A phenylalanine on one strand of the target was the landmark of this binding site, flanked by an acidic loop and by a helix rich in aspartate and glutamate. The target was a DUF6894 domain-containing protein from an unclassified Rhizobium, and the binder was a helical minibinder of 93 residues.

Target sequence: MHGASMPLFFFNLRRQERHEIDHEGIAFDTLEDAREDAVNSLREIVADELRAGRSVDLTAIEIADNRGEIVAVVTIEEAVLKPLSEGAA

Starting binder sequence: MEFRELTQEERDELRAEARQYVRGLSQKLQRHFLRKVRVLLHRPGGPPDLDFYVETLRESMEADGISEEDIEAVIEAFRRFFDRYLDYVARLQ

Here is the predicted structure of the unmutated complex.
Amino acid sequence: MHGASMPLFFFNLRRQERHEIDHEGIAFDTLEDAREDAVNSLREIVADELRAGRSVDLTAIEIADNRGEIVAVVTIEEAVLKPLSEGAA
Amino acid sequence: MEFRELTQEERDELRAEARQYVRGLSQKLQRHFLRKVRVLLHRPGGPPDLDFYVETLRESMEADGISEEDIEAVIEAFRRFFDRYLDYVARLQ
Repeated sequence: MHGASMPLFFFNLRRQERHEIDHEGIAFDTLEDAREDAVNSLREIVADELRAGRSVDLTAIEIADNRGEIVAVVTIEEAVLKPLSEGAA
Repeated sequence: MEFRELTQEERDELRAEARQYVRGLSQKLQRHFLRKVRVLLHRPGGPPDLDFYVETLRESMEADGISEEDIEAVIEAFRRFFDRYLDYVARLQ
């Protein structure tokens, strides 16, 4: 009746020694769309750090719903490391 | 000139402000913008490469079939937000 027309998802960044909370959120129609967005952003963050010659300490993006419950986790392992190890020769 | 890392409080402020830069645009355009903002705000420091951010943002929108007019609107919003981001990281040293 009131409030947002689509559910909000919150994208928290988990680093080796800290956790960066997203208090703003972004509306998506489905969790699947939000998860795809997180995969893309995780890859972009890693690419930026690699271009700068820095080590990457980002380990995951956690997707929370508006109750604060973690409804999905996108890890650097699944979004970056697996695709690299499975690359075609 | 040096570029420092944002504090968590500053990151929260900029994240909340970022949505205003794209209020008049469709939800699809806002998602492209906000994803790039997320990438920018999580930099540990050092000079950011605006041209790289703009290039990759344009490429993602082109791949999504977004019109040239809409792409330019999002890019312009990102450039303005980037100036705001620079106010935080270049001034508070």

All structures and outcomes here were computational predictions, and none was checked by experiment.

In the starting model, the binder's first helix lay along the target loop from I21 to G25. Its second helix crossed target F11, L13 and the helix running from D37, while the following loop and third helix reached target D48 to R54. Each design carried one mutation and was compared with its parent, the best design up to that point.

## Design 1: H42->I

Per the model, H42->I probably left recognition of the target intact. Near the end of the binder's second helix, H42 had rested against target L13 and E20, with a hydrogen bond to E20 and a backbone hydrogen bond to target R15. Isoleucine gave up both bonds but kept L13 and reached target I45, and binder G45 gained a backbone bond to target R54. The new contacts may have offset the polar losses. The mutation was not kept.

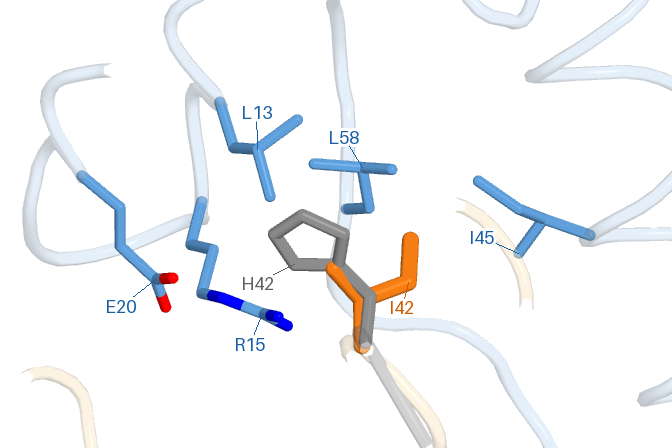
H42->I with target L13, R15, E20 and I45; in all close-ups the old side chain is gray, the new one orange and target residues blue. Throughout, dashed lines are the polar contacts of just the one model drawn; the text goes by what most predictions agree on, which may be fewer bonds.

## Design 2: Q27->K

The predicted interaction of the Q27->K variant was about as strong as the parent's. Glutamine and lysine both lay against target M6 from this spot on the second helix, and the added charge found no steady partner. Either long side chain seemed to serve, and glutamine stayed.

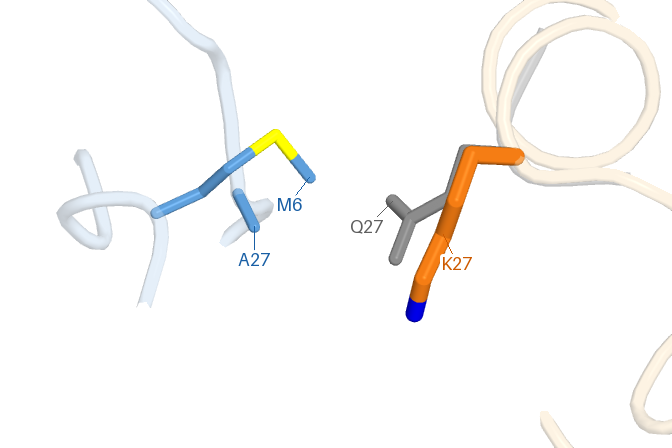
Q27->K with target M6 and A27.

## Design 3: R38->V

The binder bearing R38->V was predicted to stick to the target less well than the parent. From the second helix, R38 had lain against target F11 and S41, formed a salt bridge with D37 and hydrogen bonded to S41. Valine has neither the reach nor the polar tip to do all this, and the variant could not be placed on the target with confidence. Arginine was retained.

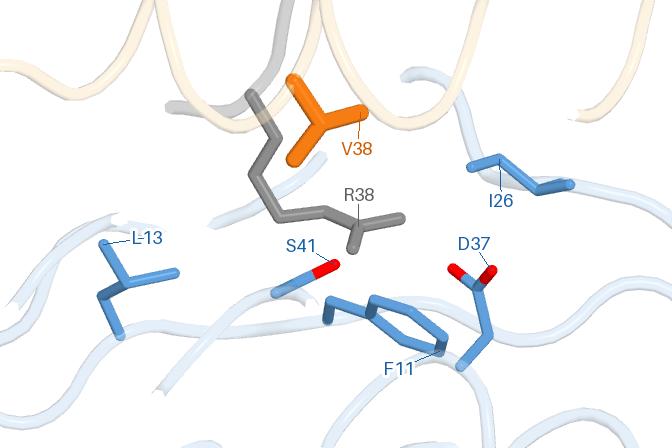
R38->V with target F11, L13, I26, D37 and S41.

## Design 4: P44->Y

With P44->Y, modelled engagement of the target was preserved. In the loop after the binder's second helix, proline had touched target E49 and R54. Tyrosine instead lay against target R15 and R18, hydrogen bonded to R18 and made a backbone bond to R54, while binder E5 lost its salt bridge to R18. This looked like an even exchange of contacts, and the parent was unchanged.

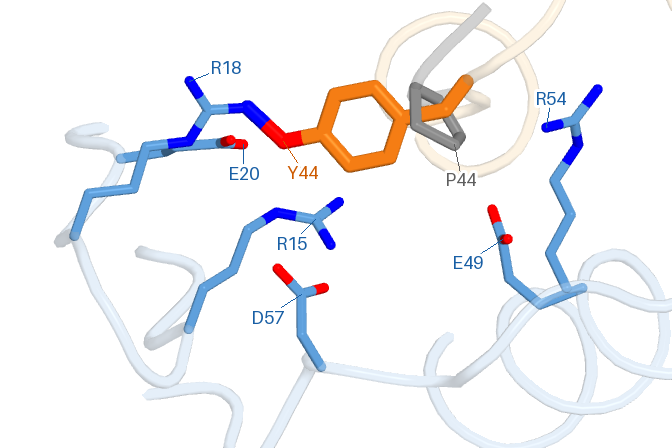
P44->Y with target R15, R18, E49 and R54.

## Design 5: E5->P

The binder with E5->P was predicted to outbind the parent. In the loop ahead of the first helix, E5 had formed a salt bridge with target R18, whereas proline made no lasting contact. Far along the chain, binder G45 gained a backbone hydrogen bond to target R54, but that bond had also appeared in design 1 without a net benefit. Proline may have stiffened the loop, though the contacts did not really explain the gain. This design became the parent.

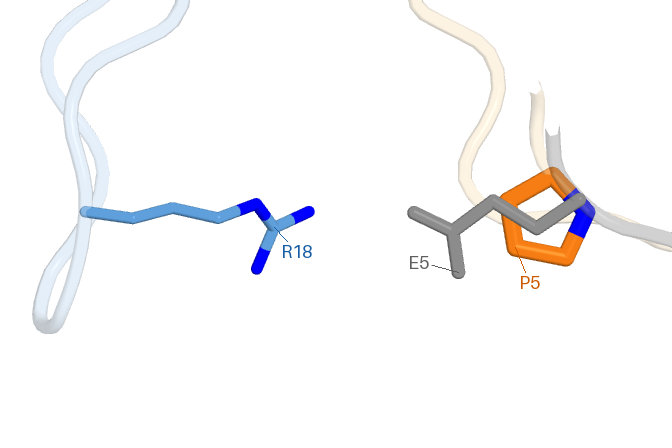
E5->P with target R18.

## Design 6: R38->S

As for R38->S, the binder ended up with far weaker predicted binding. In this parent, R38 still joined target F11, D37 and S41. Serine can hydrogen bond, but it was presumably too short to span that group, and it offered the aspartate no positive charge. The model found no reliable arrangement for the complex, and the mutation was dropped.

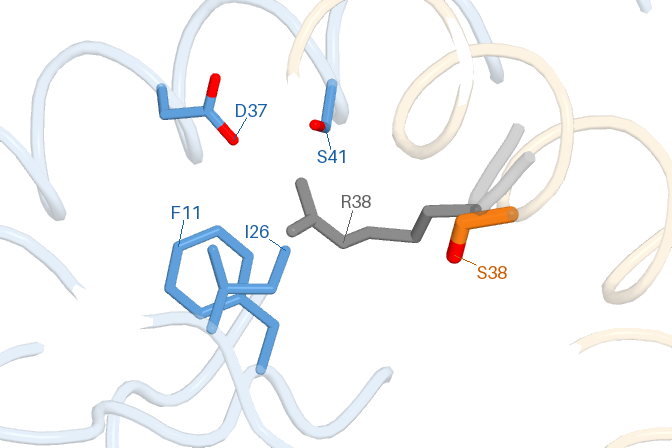
R38->S with target F11, D37 and S41.

## Design 7: R38->V

Per the model, R38->V on the P5 parent probably impaired recognition severely. Valine only grazed target I26, leaving the contacts with F11, D37 and S41 unreplaced. Binder R15 also shifted, losing its packing against target D22 and gaining a hydrogen bond to the G25 backbone. A small hydrophobic side chain was evidently a poor substitute on either parent, and arginine stayed.

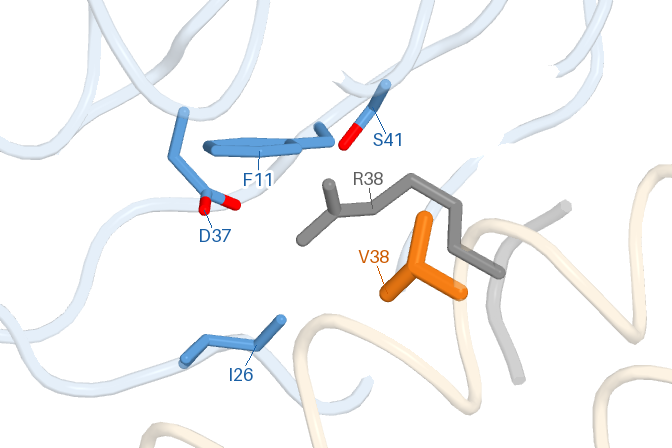
R38->V with target F11, I26, D37 and S41.

## Design 8: G45->E

The interaction made by the G45->E variant lost predicted strength against the parent. This loop glycine had made a backbone hydrogen bond to target R54, and glutamate made no persistent contact. Binder D12 also lost its hydrogen bond to target H23, and binder R15 and H42 lost packing against target D22 and E20, respectively. The loop may have needed a backbone conformation that glycine adopts easily, or the added negative charge may have suited this acidic surface poorly. Glycine was kept.

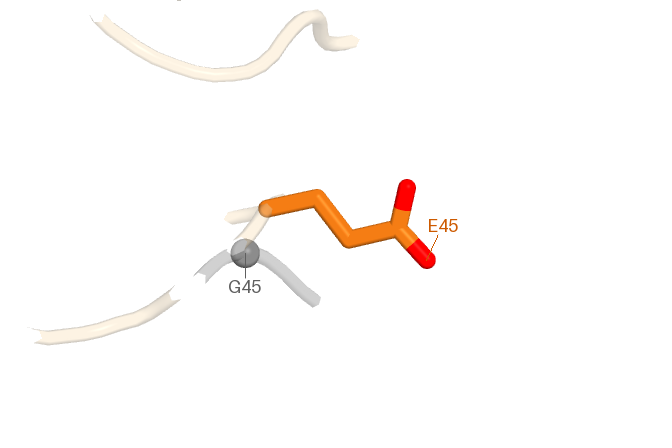
G45->E, with no target residue close enough to be drawn.

## Design 9: R43->Y

The binder bearing R43->Y was expected to hold the target more weakly than the parent. At the start of the same loop, R43 had paired with target D48, despite lying near the positive charge of target R54. Tyrosine removed both the attraction and the repulsion and found no stable partner. Binder R11 traded packing against target E20 for a salt bridge, and binder H42 lost its backbone bond to target R15. The D48 pairing seemed worth the nearby like charge, and the mutation was discarded.

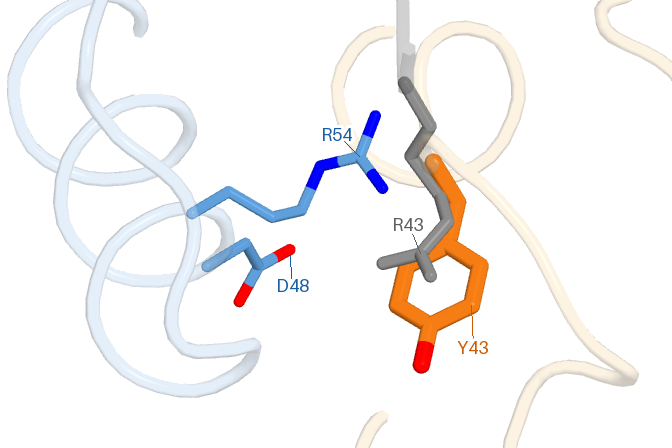
R43->Y with target D48 and R54.

## Design 10: H42->K

When the binder took on H42->K, its computed engagement with the target was greatly impaired. Lysine kept the contact with target L13 but lost those with E20 and R15. On the first helix, binder Q8, R11 and D12 lost interactions with target I21, E20 and H23, respectively, although binder R35 and R38 picked up some packing.

Isoleucine had given up the same histidine hydrogen bonds at no evident cost, so their loss alone was an unlikely explanation. More plausibly, a charged amine sat badly between hydrophobic L13 and positive R15 of the target. Histidine remained.

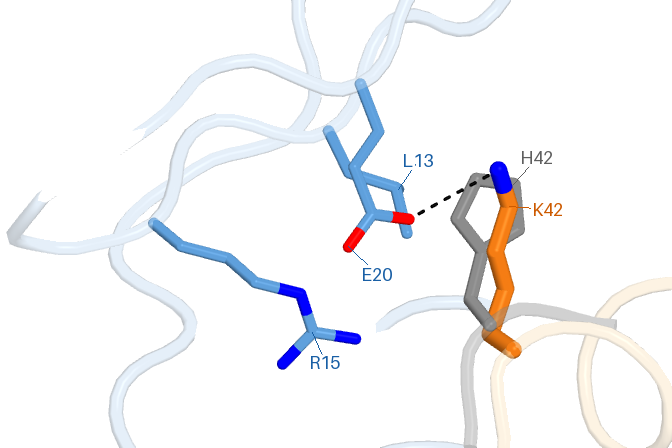
H42->K with target L13, R15 and E20.

## Design 11: R38->Q

The binder with R38->Q fell far short of the parent in predicted binding. Glutamine is longer than serine and can hydrogen bond, yet it too left the complex without a trustworthy placement. None of the replacements could form the salt bridge to target D37 or match the reach of arginine across F11 and S41. That combination was probably what the site required, though these variants could not separate charge from shape. R38 was kept.

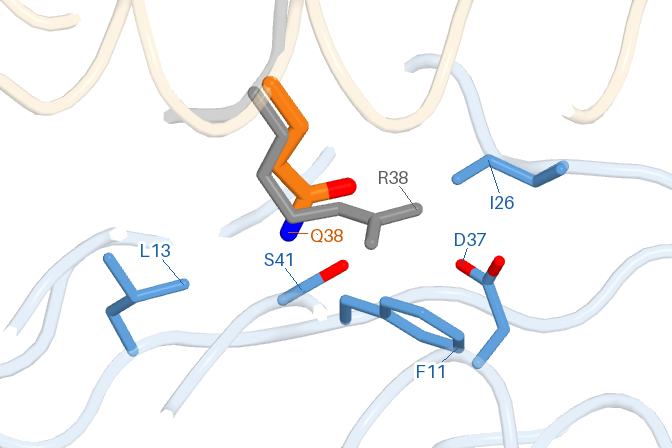
R38->Q with target F11, D37 and S41.

## Design 12: Q8->N

As for Q8->N, the binder ended up with about the same predicted affinity. On the first helix, Q8 had leaned on target I21 and hydrogen bonded to its backbone. The shorter asparagine just brushed target H19, E20 and I21, but binder R15 now bonded to the I21 backbone, which may have compensated. The mutation was not carried forward.

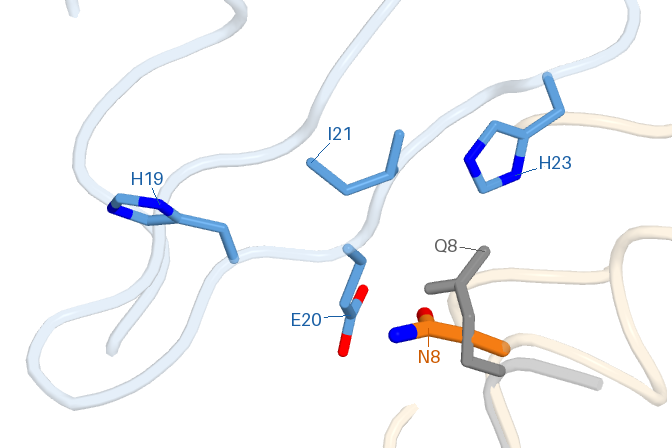
Q8->N with target H19, E20 and I21.

## Design 13: D12->Y

Per the model, D12->Y probably weakened recognition a great deal. One helical turn beyond Q8, binder D12 had both touched and hydrogen bonded to target H23. Tyrosine kept the touch but not the bond. The flanking interactions suffered too, as binder Q8 lost its bond to the target I21 backbone and binder R15 its packing against D22. The bulky ring probably disturbed the fit of the first helix against this loop, and aspartate stayed.

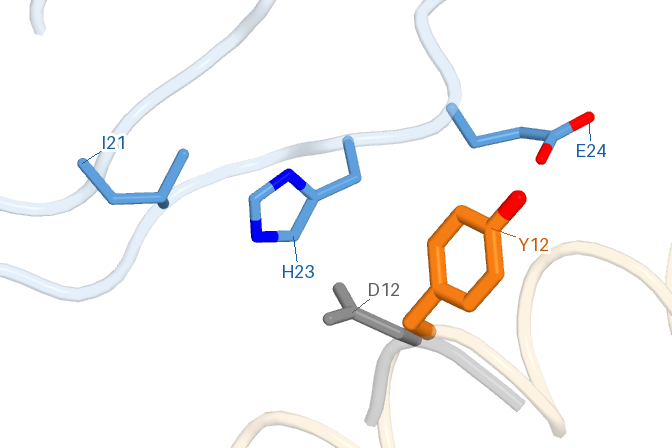
D12->Y with target I21, H23 and E24.

## Design 14: P44->K

The interaction made by the P44->K variant gained a great deal of predicted strength. Proline had simply rested against target E49 and R54. Lysine kept the E49 contact and added a backbone hydrogen bond to it, bonded to the backbone of S55 and formed a salt bridge with D57. Binder R35 lost its salt bridge to target E44.

Replacing proline frees a backbone NH, but tyrosine had done that without benefit. The gain therefore more likely came from a flexible, positive side chain reaching into this acidic patch. The design became the parent, carrying P5 and K44.

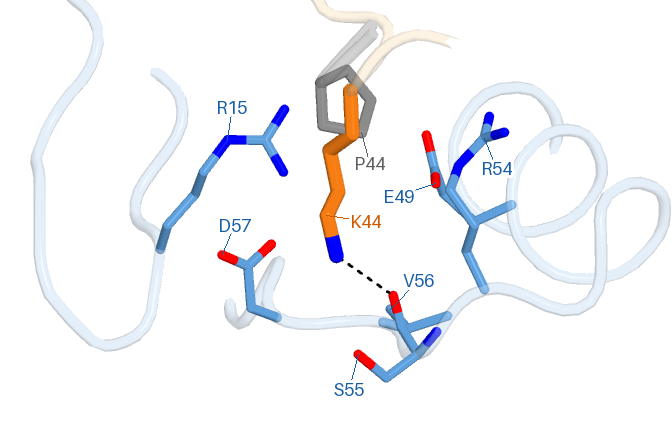
P44->K with target E49, R54, S55 and D57.

## Design 15: K36->M

The binder bearing K36->M was predicted to stick better than the parent. On the second helix, K36 had formed a salt bridge with target E44, which methionine scarcely touched. Neighbouring binder R35 switched its salt bridge from target D37 to E44 and packed against that glutamate, and binder F52 gained contact with target A47.

Removing the lysine may have freed E44 for R35, while D37 still had binder R38 as a partner. The benefit thus seemed to lie in the rearrangement around the methionine. M36 joined P5 and K44 in the new parent.

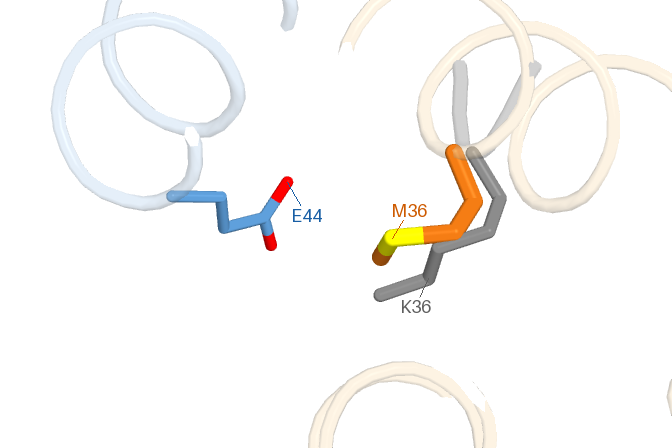
K36->M with target E44.

## Design 16: R19->H

With R19->H, the binder's expected engagement with the target was preserved. On the first helix, R19 had lain against target E24, formed a salt bridge with it and hydrogen bonded to the G25 backbone. Histidine kept only the packing. Nothing replaced the polar contacts, which suggested that they contributed little here. The parent kept its arginine.

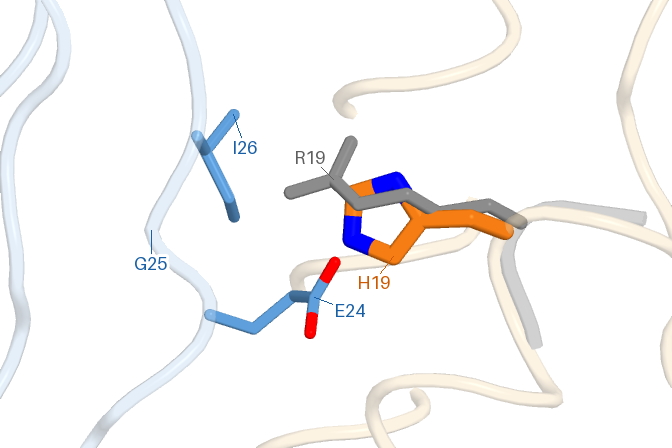
R19->H with target E24, G25 and I26.

## Design 17: R31->W

The binder with R31->W matched the parent in predicted binding. From the second helix, arginine had packed against target F28 and hydrogen bonded to the A27 backbone. Tryptophan, which also offers a flat surface and an NH donor, did both. Binder M36 gained packing against target E44, while binder R15 and Y53 lost theirs against D22 and D48. Charge appeared dispensable at this position, but the mutation was not adopted.

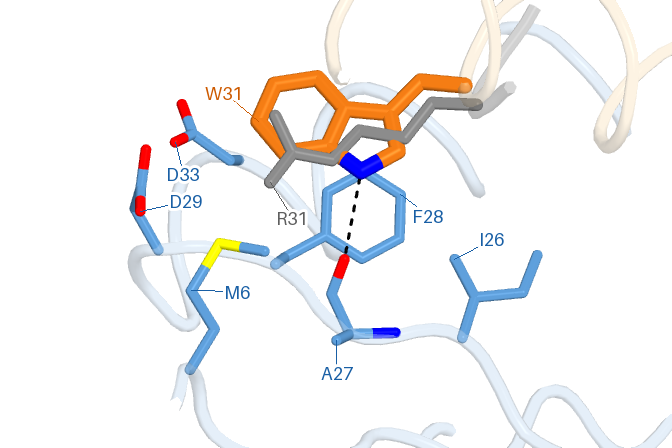
R31->W with target A27 and F28.

## Design 18: P5->E

As for P5->E, the binder ended up with much the same predicted affinity. Where proline had no steady partner, the restored glutamate regained its salt bridge to target R18 but also came close to the like charge of E20. Binder K44 lost its hydrogen bonds to target S55 and approached the positive target R15. The advantage of proline in design 5 was therefore not evident in this background, and the contacts did not clearly say why. Proline stayed.

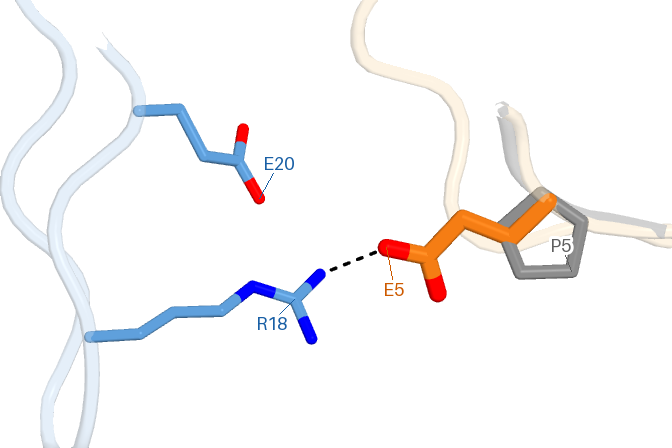
P5->E with target R18 and E20.

## The final binder

The best overall was design 15, which combined E5->P, P44->K and K36->M. It was predicted to bind far better than the starting binder, with a confidently modelled interface.

Final binder sequence: MEFRPLTQEERDELRAEARQYVRGLSQKLQRHFLRMVRVLLHRKGGPPDLDFYVETLRESMEADGISEEDIEAVIEAFRRFFDRYLDYVARLQ

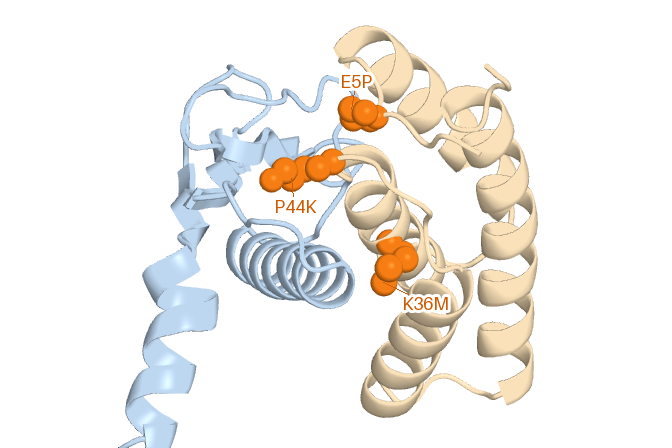
The final complex, with the target in pale blue, the binder in pale orange and side chains that differ from the start as orange spheres.

## What the target wanted

Above all, the predictions favored arginine at binder position 38, spanning target F11, D37 and S41. In the loop after the second helix they favored R43 opposite target D48, lysine at 44 and glycine at 45. In the final model K44 contacted target E49 and S55 without a steady bridge to D57, so its value probably went beyond that one charge pair. They also favored the small, polar D12 against target H23, an uncharged histidine or isoleucine at 42 beside target L13, and methionine over lysine at 36, with binder R35 pairing with target E44.

Binder positions 8, 19, 27 and 31 tolerated the substitutions tried, and the preference for proline at 5 depended on the background. The changes to avoid, on these predictions, were shorter neutral side chains at 38, tyrosine at 12 or 43, lysine at 42 and glutamate at 45. Although the site was acidic, added positive charge was favored only at position 44, where it reached suitable partners.